# Nanobody replacements at a helical site on an Hpt domain

This site asks a binder to cover exposed hydrocarbon and aromatic side chains while accommodating the glutamates, arginine and asparagine beside them. Burying nonpolar surface is generally favorable, but burying a polar group without a partner is costly. The target is an Hpt domain-containing protein from Paracoccaceae, possibly just one domain of it, and the binder is a nanobody.

Target sequence: MGLDAFQEVVDLFFIEVEEALEALMHGPGLEAQLHFLKGAALNLGFTEFAALCQSGETMAAAGRPREVRLHLIRAAYGTARDHFLAEWEWRLAA

Starting nanobody: QVQLQESGGGVVGPGGSLRLACAFSGRSVSDFIPAWFRQTPGEERDFVAAIVGLLGRTSYGDFVEGRFTITRDNAKNTVNLQMNFLKPEDTADYYCAALEIDGNYRPTLYWGQGTQVTVSS

A model of the two together, with the target as the first chain:
Amino acid sequence: MGLDAFQEVVDLFFIEVEEALEALMHGPGLEAQLHFLKGAALNLGFTEFAALCQSGETMAAAGRPREVRLHLIRAAYGTARDHFLAEWEWRLAA
Amino acid sequence: QVQLQESGGGVVGPGGSLRLACAFSGRSVSDFIPAWFRQTPGEERDFVAAIVGLLGRTSYGDFVEGRFTITRDNAKNTVNLQMNFLKPEDTADYYCAALEIDGNYRPTLYWGQGTQVTVSS
Repeated sequence: MGLDAFQEVVDLFFIEVEEALEALMHGPGLEAQLHFLKGAALNLGFTEFAALCQSGETMAAAGRPREVRLHLIRAAYGTARDHFLAEWEWRLAA
Repeated sequence: QVQLQESGGGVVGPGGSLRLACAFSGRSVSDFIPAWFRQTPGEERDFVAAIVGLLGRTSYGDFVEGRFTITRDNAKNTVNLQMNFLKPEDTADYYCAALEIDGNYRPTLYWGQGTQVTVSS
């Protein structure tokens, strides 16, 4: 009953992050968007994704928001999500 | 390493309220998905509530029926469970739990020692 009890909140985490990623765009709000994504990602240990969000946040704060490579940030999330789900599903099946 | 210490258990009558607290030490609560579970003797631990993300999204076991509220206070490094409208069937040991996902996406559950809640007429 341990890990499977967390399934609903894990699903809610993905909804929260994916909605924020869909809204991610170059513009005046980008720094705050990346700050939010970084904070959310650390709650599930998505540290590589969080590091890219941090780098983008820093770049946006330095007045260079159009240089943030949003495609790479989205791809890093997808990679982290796939790895997490593979491990999560394996642990639930065991 | 993280340590979890529960407090706030006790004896109340039916319809009463209790507030449980779980203090995290060694690590920040923000590194985990905190949760509450409960257990009666001879049974498996039963899920009560969990809280995740910066927005504090929550999930509850079906038996909660809107009576309990989990909250997290990152500044105090605590997680709380407000329990209202308590029933005799809520009598159990209540455990704080914390789910860690490491950098290789491996989940680990950490547990406190528990605090007893008794609801008696």

All structures and outcomes here are computed, with no binding measurement behind them. Numbering runs sequentially along each chain and follows no antibody scheme. Each candidate is made from, and compared with, the baseline, meaning the best design so far.

## F32->L / L55->F / I101->K

What happens with one replacement in each of the three CDR loops?

Prediction: Predicted binding is far weaker, so the starting design remains the baseline. There, binder F32 makes a backbone hydrogen bond to target N43, binder L55 meets target E16 and F36, and binder I101 lies against target L44 and F84. The candidate has no reliable pose. Lysine's charge may suit that last, nonpolar patch poorly, but its effect is not isolated.

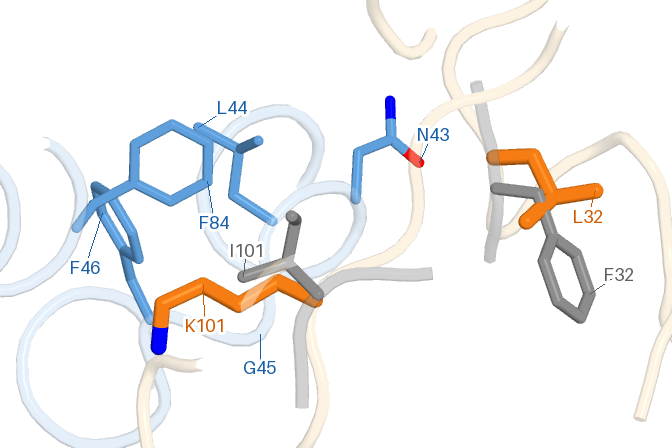
I101->K and F32->L near target N43, L44 and F84, with old side chains gray, new ones orange and target residues blue. In every panel, a dashed line is a polar contact in that particular model; the description keeps to bonds found in a majority of the models.

## Y105->F

How does CDR3 fare without this tyrosine's hydroxyl?

Prediction: Predicted affinity is lower, and the baseline stands. The ring still meets target F46, A80, H83 and F84, and adds E87. Elsewhere, binder F32 loses its backbone bond to target N43, though these small shifts offer no clear explanation.

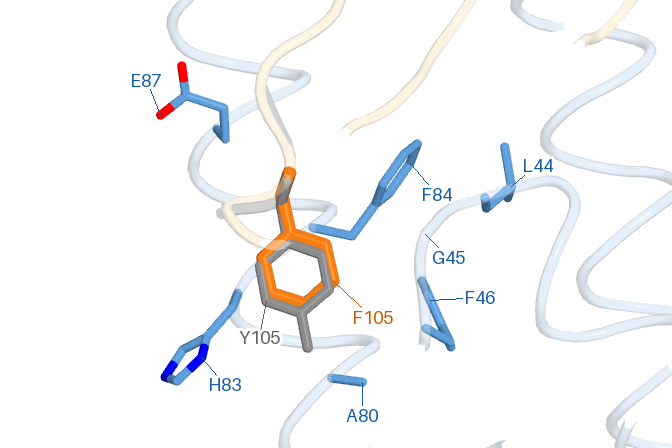
Y105->F beside target F46, A80, H83, F84 and E87.

## D31->Q / I33->D / L99->I

What follows from moving an acid along CDR1 and swapping a CDR3 leucine for its isomer?

Prediction: The candidate is predicted to bind far more weakly and is set aside, with no dependable pose. Binder D31 only grazes the target, whereas I33 covers target F6 and L44, and binder L99 meets target F6 and W88. Burying aspartate at position 33 is one plausible cost.

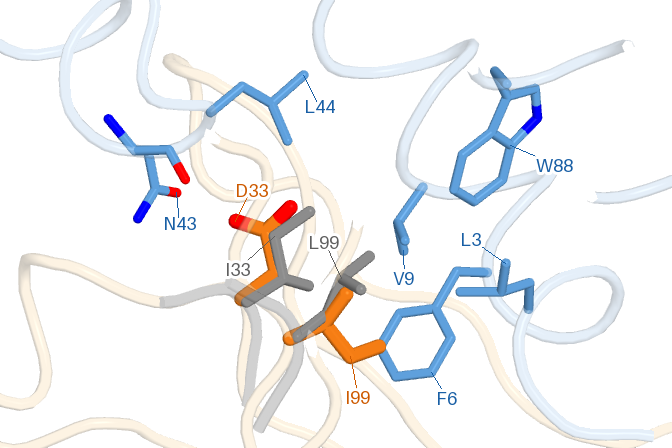
L99->I and I33->D, overlaid on the baseline pose, near target F6, L44 and W88.

## L54->Y / L55->I / Y105->S

What if two CDR2 leucines change while CDR3 trades a ring for serine?

Prediction: Predicted affinity is much lower, and nothing carries forward. In the baseline, the leucines share target F36, while binder Y105 covers the patch around target F46 and F84. The candidate cannot be placed confidently. Serine could leave that patch bare, and tyrosine could crowd target G39.

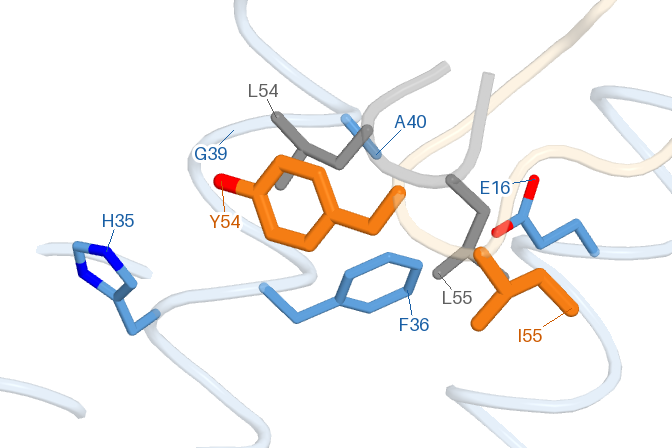
L54->Y and L55->I near target E16, F36 and G39.

## D31->E / L54->M / Y105->F

How does the CDR3 phenylalanine do alongside a longer CDR1 acid and a CDR2 methionine?

Prediction: Predicted binding is far stronger, and all three replacements enter the baseline. Binder M54 keeps leucine's contacts with target E16, F36 and G39 and also reaches A40. Binder E31 remains peripheral, F105 keeps tyrosine's neighbors, and R57 loses its salt bridge to target E16. Flexible methionine may fit this helix better. Since Y105->F alone is unfavorable, the gain probably depends on one or both of its companions.

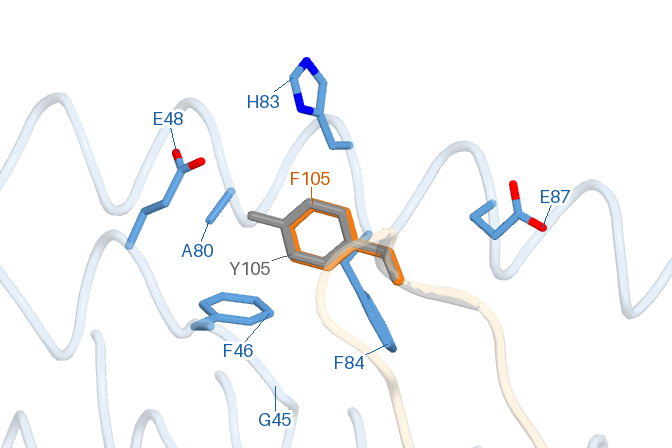
Y105->F among target F46, A80, H83 and F84.

## N104->G

What does a glycine do at this point in CDR3?

Prediction: Predicted affinity is far lower, so asparagine stays. Neither residue has much target contact. However, binder G103 gains a backbone bond with target L44, binder I33 leaves that leucine, and binder F32 and G53 lose their bonds to target N43. Glycine's freedom may let the loop rearrange at its neighbors' expense.

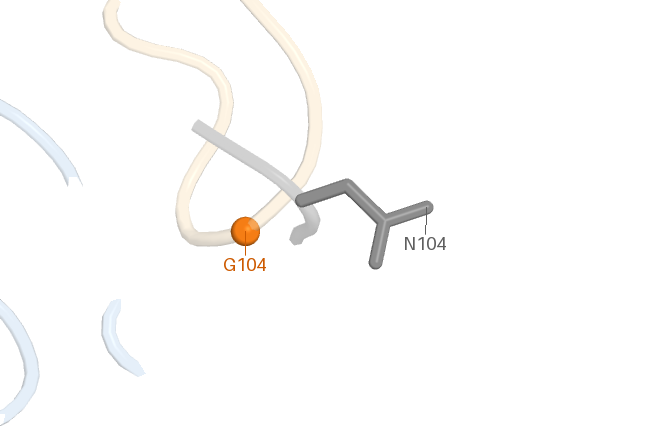
N104->G, with no target residue close enough to draw.

## F32->V / G53->S / R106->Y

What comes of a smaller CDR1 residue, a CDR2 serine and another CDR3 ring?

Prediction: This combination is predicted to bind much more weakly and is dropped. Binder Y106 meets target E87, as arginine does, and adds target R91. But binder positions 32 and 53 lose their backbone bonds to target N43, and binder M54 and L55 lose theirs to target E16. A side chain at position 53 may displace CDR2.

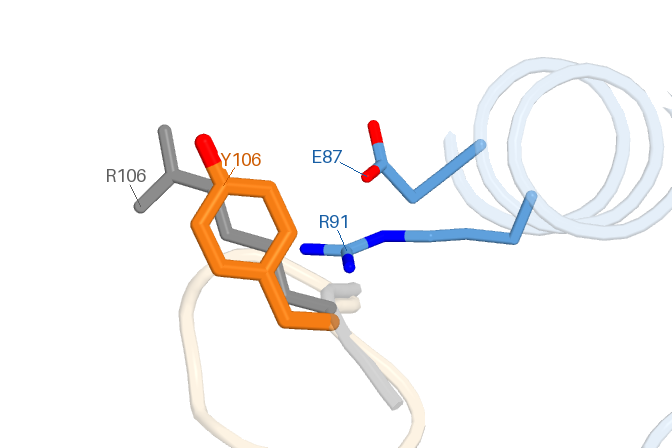
R106->Y beside target E87 and R91.

## M54->L / L55->A / P107->Q

Suppose CDR2 regains one leucine and trims the other, while CDR3 exchanges its proline?

Prediction: The baseline holds, as predicted binding is far weaker. No trustworthy pose emerges. Alanine would offer target F36 less surface than binder L55 does, leucine might give up methionine's reach to target A40, and glutamine removes a rigid ring from beside target L3 and R91.

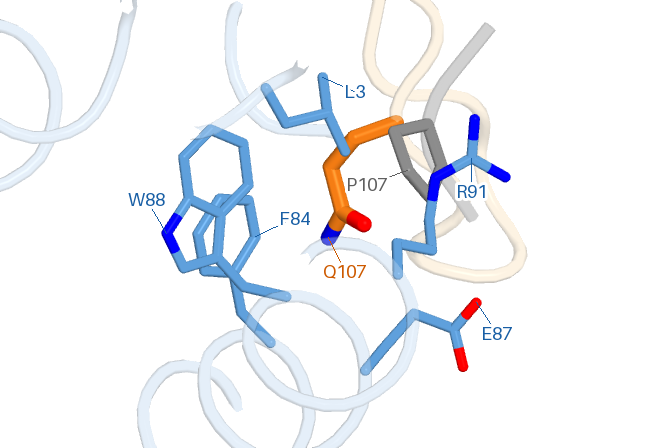
P107->Q near target L3, W88 and R91.

## F32->G / M54->L / L109->E

How does that CDR2 leucine combine with a CDR1 glycine and a CDR3 acid?

Prediction: Predicted affinity is much lower, and the candidate is discarded. Binder E109 retains contact with target F6 and bonds to the backbone of target L3, but brings charge to nonpolar surroundings. Binder L54 loses target E16, F36 and A40, while binder I33 loses target F6 and L44. New contacts elsewhere apparently fail to compensate.

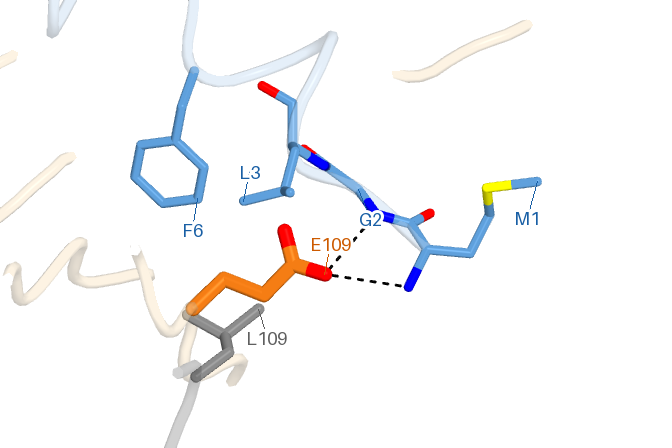
L109->E beside target M1, G2, L3 and F6.

## L55->V

What does shortening this CDR2 side chain by one carbon do?

Prediction: Predicted binding is weaker, so leucine remains. Valine keeps the backbone bond to target E16 and still touches target F36, but no longer rests against the glutamate. Its shorter reach may be the cost, even though binder R57 regains its salt bridge to target E16.

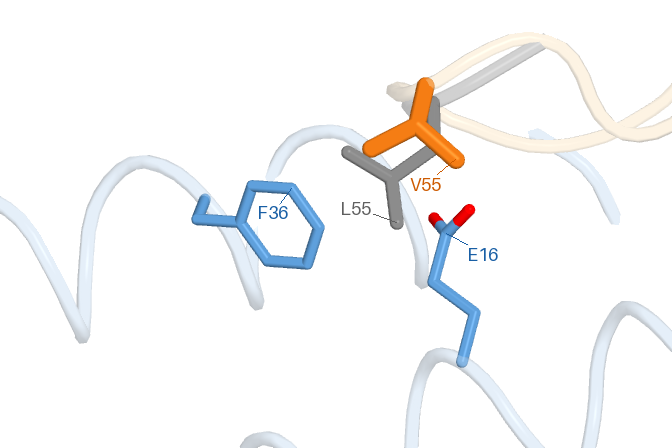
L55->V beside target E16 and F36.

## P107->Q

What does this CDR3 glutamine do on its own?

Prediction: The nanobody is predicted to bind far more weakly, and proline is retained. Glutamine keeps target L3 but exchanges R91 for W88, while binder R106 loses contact with target E87. Proline's constrained backbone probably helps position this stretch of the loop.

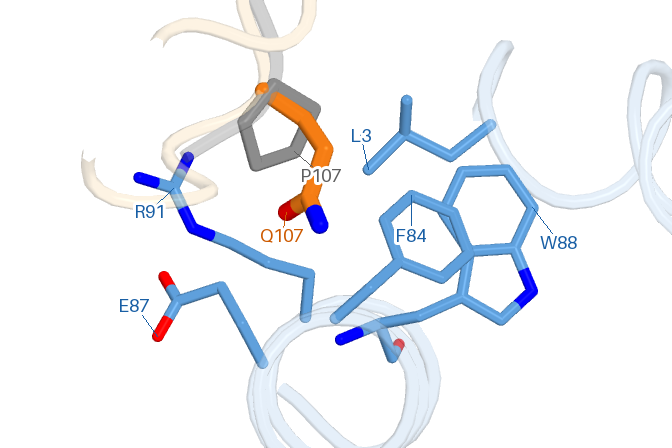
P107->Q with target L3, E87, W88 and R91.

## L99->P

How does a proline near the start of CDR3 fare?

Prediction: Predicted affinity is far lower, leaving the baseline unchanged. Leucine spans target F6 and W88, whereas the proline candidate has no credible pose. Both lost nonpolar contact and a distorted backbone could contribute.

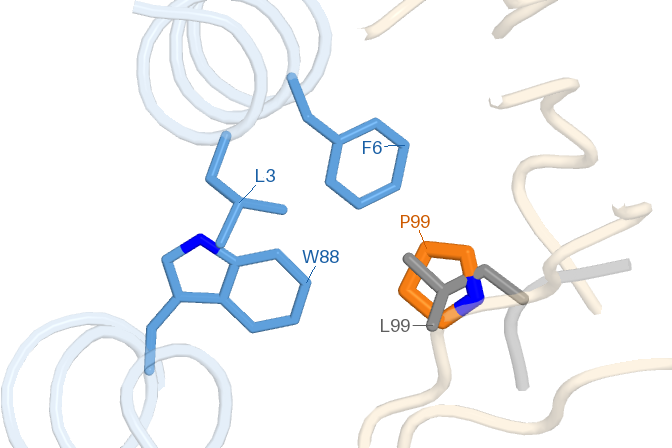
L99->P near target L3, F6 and W88.

## I101->V

What happens when this branched CDR3 side chain gets smaller?

Prediction: The candidate is predicted to bind more tightly and becomes the baseline. Valine keeps isoleucine's contacts with target L44 and F84, perhaps fitting with less strain, although the contacts do not explain the gain. Binder F32 loses its backbone bond to target N43, so that bond appears dispensable.

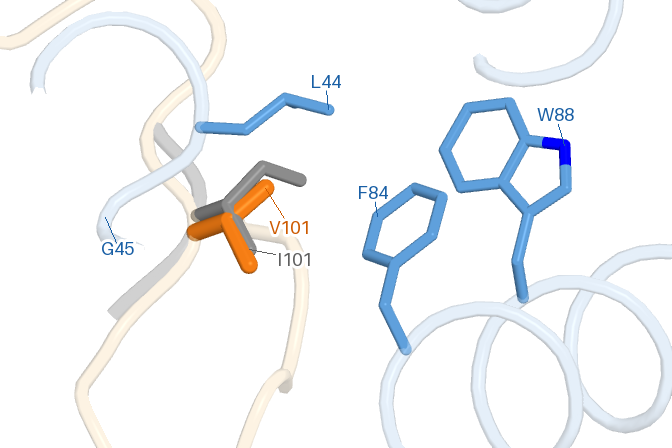
I101->V beside target L44, G45, F84 and W88.

## T58->F / P107->A / L109->W

What about new aromatic rings in CDR2 and CDR3, with alanine for proline?

Prediction: Predicted binding is much weaker, and none is adopted. Binder T58 only skims target V9 and L12, while binder P107 and L109 flank target L3. With the new pose uncertain, a loosened loop and crowding by tryptophan are only possibilities.

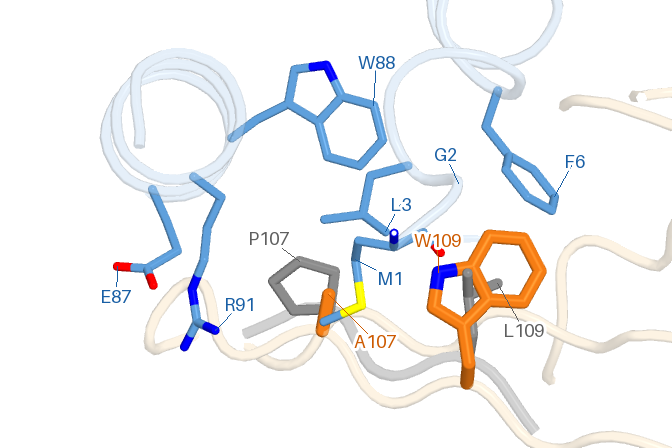
L109->W and P107->A, overlaid on the baseline pose, near target L3, F6, W88 and R91.

## S59->T

What does an added methyl group do at this CDR2 position?

Prediction: Predicted affinity is lower, so serine stays. Threonine preserves the hydrogen bond to target E8 and adds contact with target V9, while binder V52 gains target L12. These contacts leave the decline unexplained.

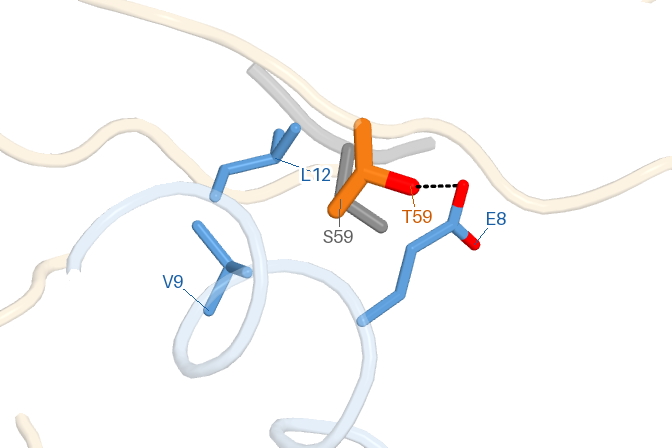
S59->T beside target E8, V9 and L12.

## S30->G / E31->N / F32->Y

How do three consecutive CDR1 replacements fare together?

Prediction: Predicted binding is stronger, and the trio joins the baseline. Binder G30 keeps serine's backbone bond to target N43 and adds another directly between the two backbones. Binder positions 31 and 32 still only brush the target. Glycine may permit a better backbone approach, but no candidate tests it alone.

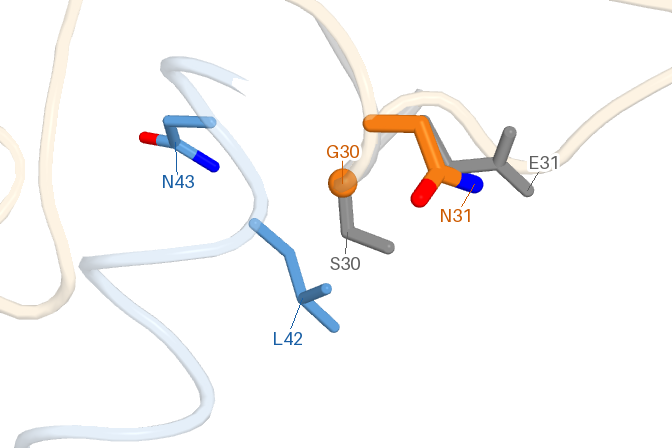
S30->G and E31->N beside target L42 and N43.

## N31->Y

What does an aromatic ring do at this CDR1 position?

Prediction: Predicted affinity is essentially unchanged, and the baseline keeps asparagine. Tyrosine settles against target L42, which asparagine hardly reaches, but the extra contact brings no evident benefit.

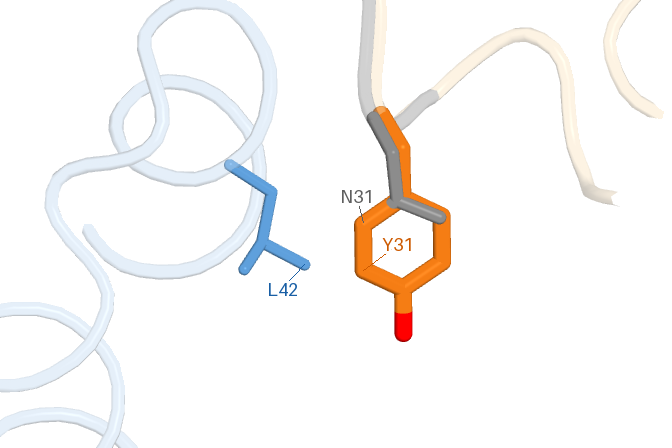
N31->Y beside target L42.

## Y32->W

What if the next CDR1 residue takes a larger ring?

Prediction: With tryptophan, predicted binding is far weaker, so tyrosine stays. Both rings make only glancing contact with target L42 and N43. Binder I33 loses contact with target N43 while other contacts form. The bulk may disturb the loop, but the contacts do not account for so large a drop.

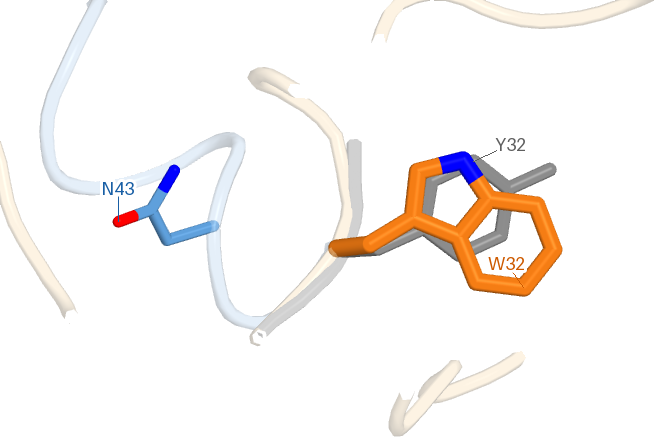
Y32->W near target N43.

## A50->Q / M54->K / F105->H

What follows when three nonpolar residues in CDR2 and CDR3 turn polar?

Prediction: The candidate is predicted to bind much more weakly and is not kept. In the baseline, binder A50 meets target V9, binder M54 lies over target F36, G39 and A40, and binder F105 covers the patch around target F46. No reliable pose results, possibly because polar groups are costly to bury on these surfaces.

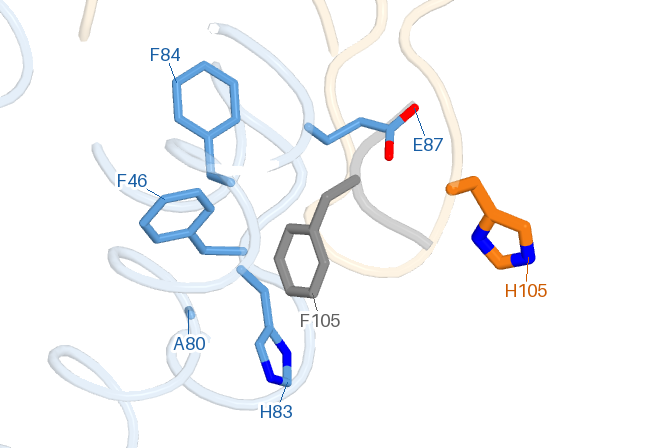
F105->H, overlaid on the baseline pose, near target F46, A80, H83 and F84.

## The resulting design

The best design overall carries S30->G / D31->N / F32->Y / L54->M / I101->V / Y105->F. Its predicted affinity is far higher than the starting nanobody's, and its interface is modelled with confidence.

Final nanobody: QVQLQESGGGVVGPGGSLRLACAFSGRSVGNYIPAWFRQTPGEERDFVAAIVGMLGRTSYGDFVEGRFTITRDNAKNTVNLQMNFLKPEDTADYYCAALEVDGNFRPTLYWGQGTQVTVSS

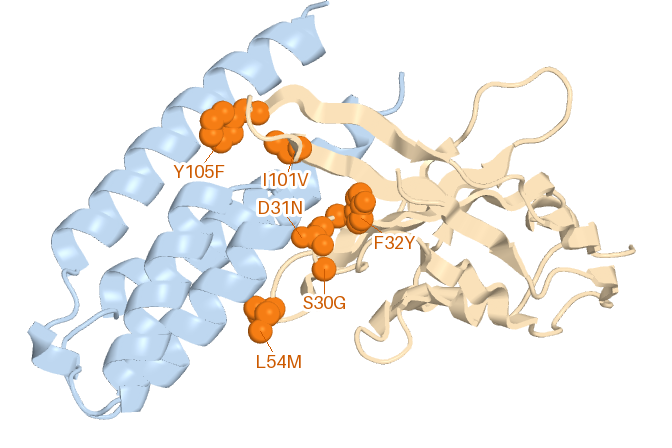
The final complex, with the target pale blue, the binder pale orange and side chains that differ from the start as orange spheres.

## What does this target want from a binder?

The predictions favor closely fitted nonpolar side chains. Binder I33, L99 and L109 surround target F6, helped by framework F37. Valine suits binder position 101, against target L44 and F84, and a six-membered aromatic ring at 105 covers the patch around target F46. Over target F36, the favored binder pair is M54 and L55.

The modelled polar contacts come largely from the binder's backbone: G30 and G53 bond to target N43, and positions 54 and 55 to target E16. Binder S59 adds a bond to target E8. Keeping binder N104 and P107 is also favored, probably for loop shape.

The predictions disfavor proline at binder position 99, tryptophan at 32, valine at 55 and threonine at 59. Every candidate that puts charge at 33, 54, 101 or 109 also fares poorly, although each carries other replacements. Extra contacts alone are no assurance of higher predicted affinity.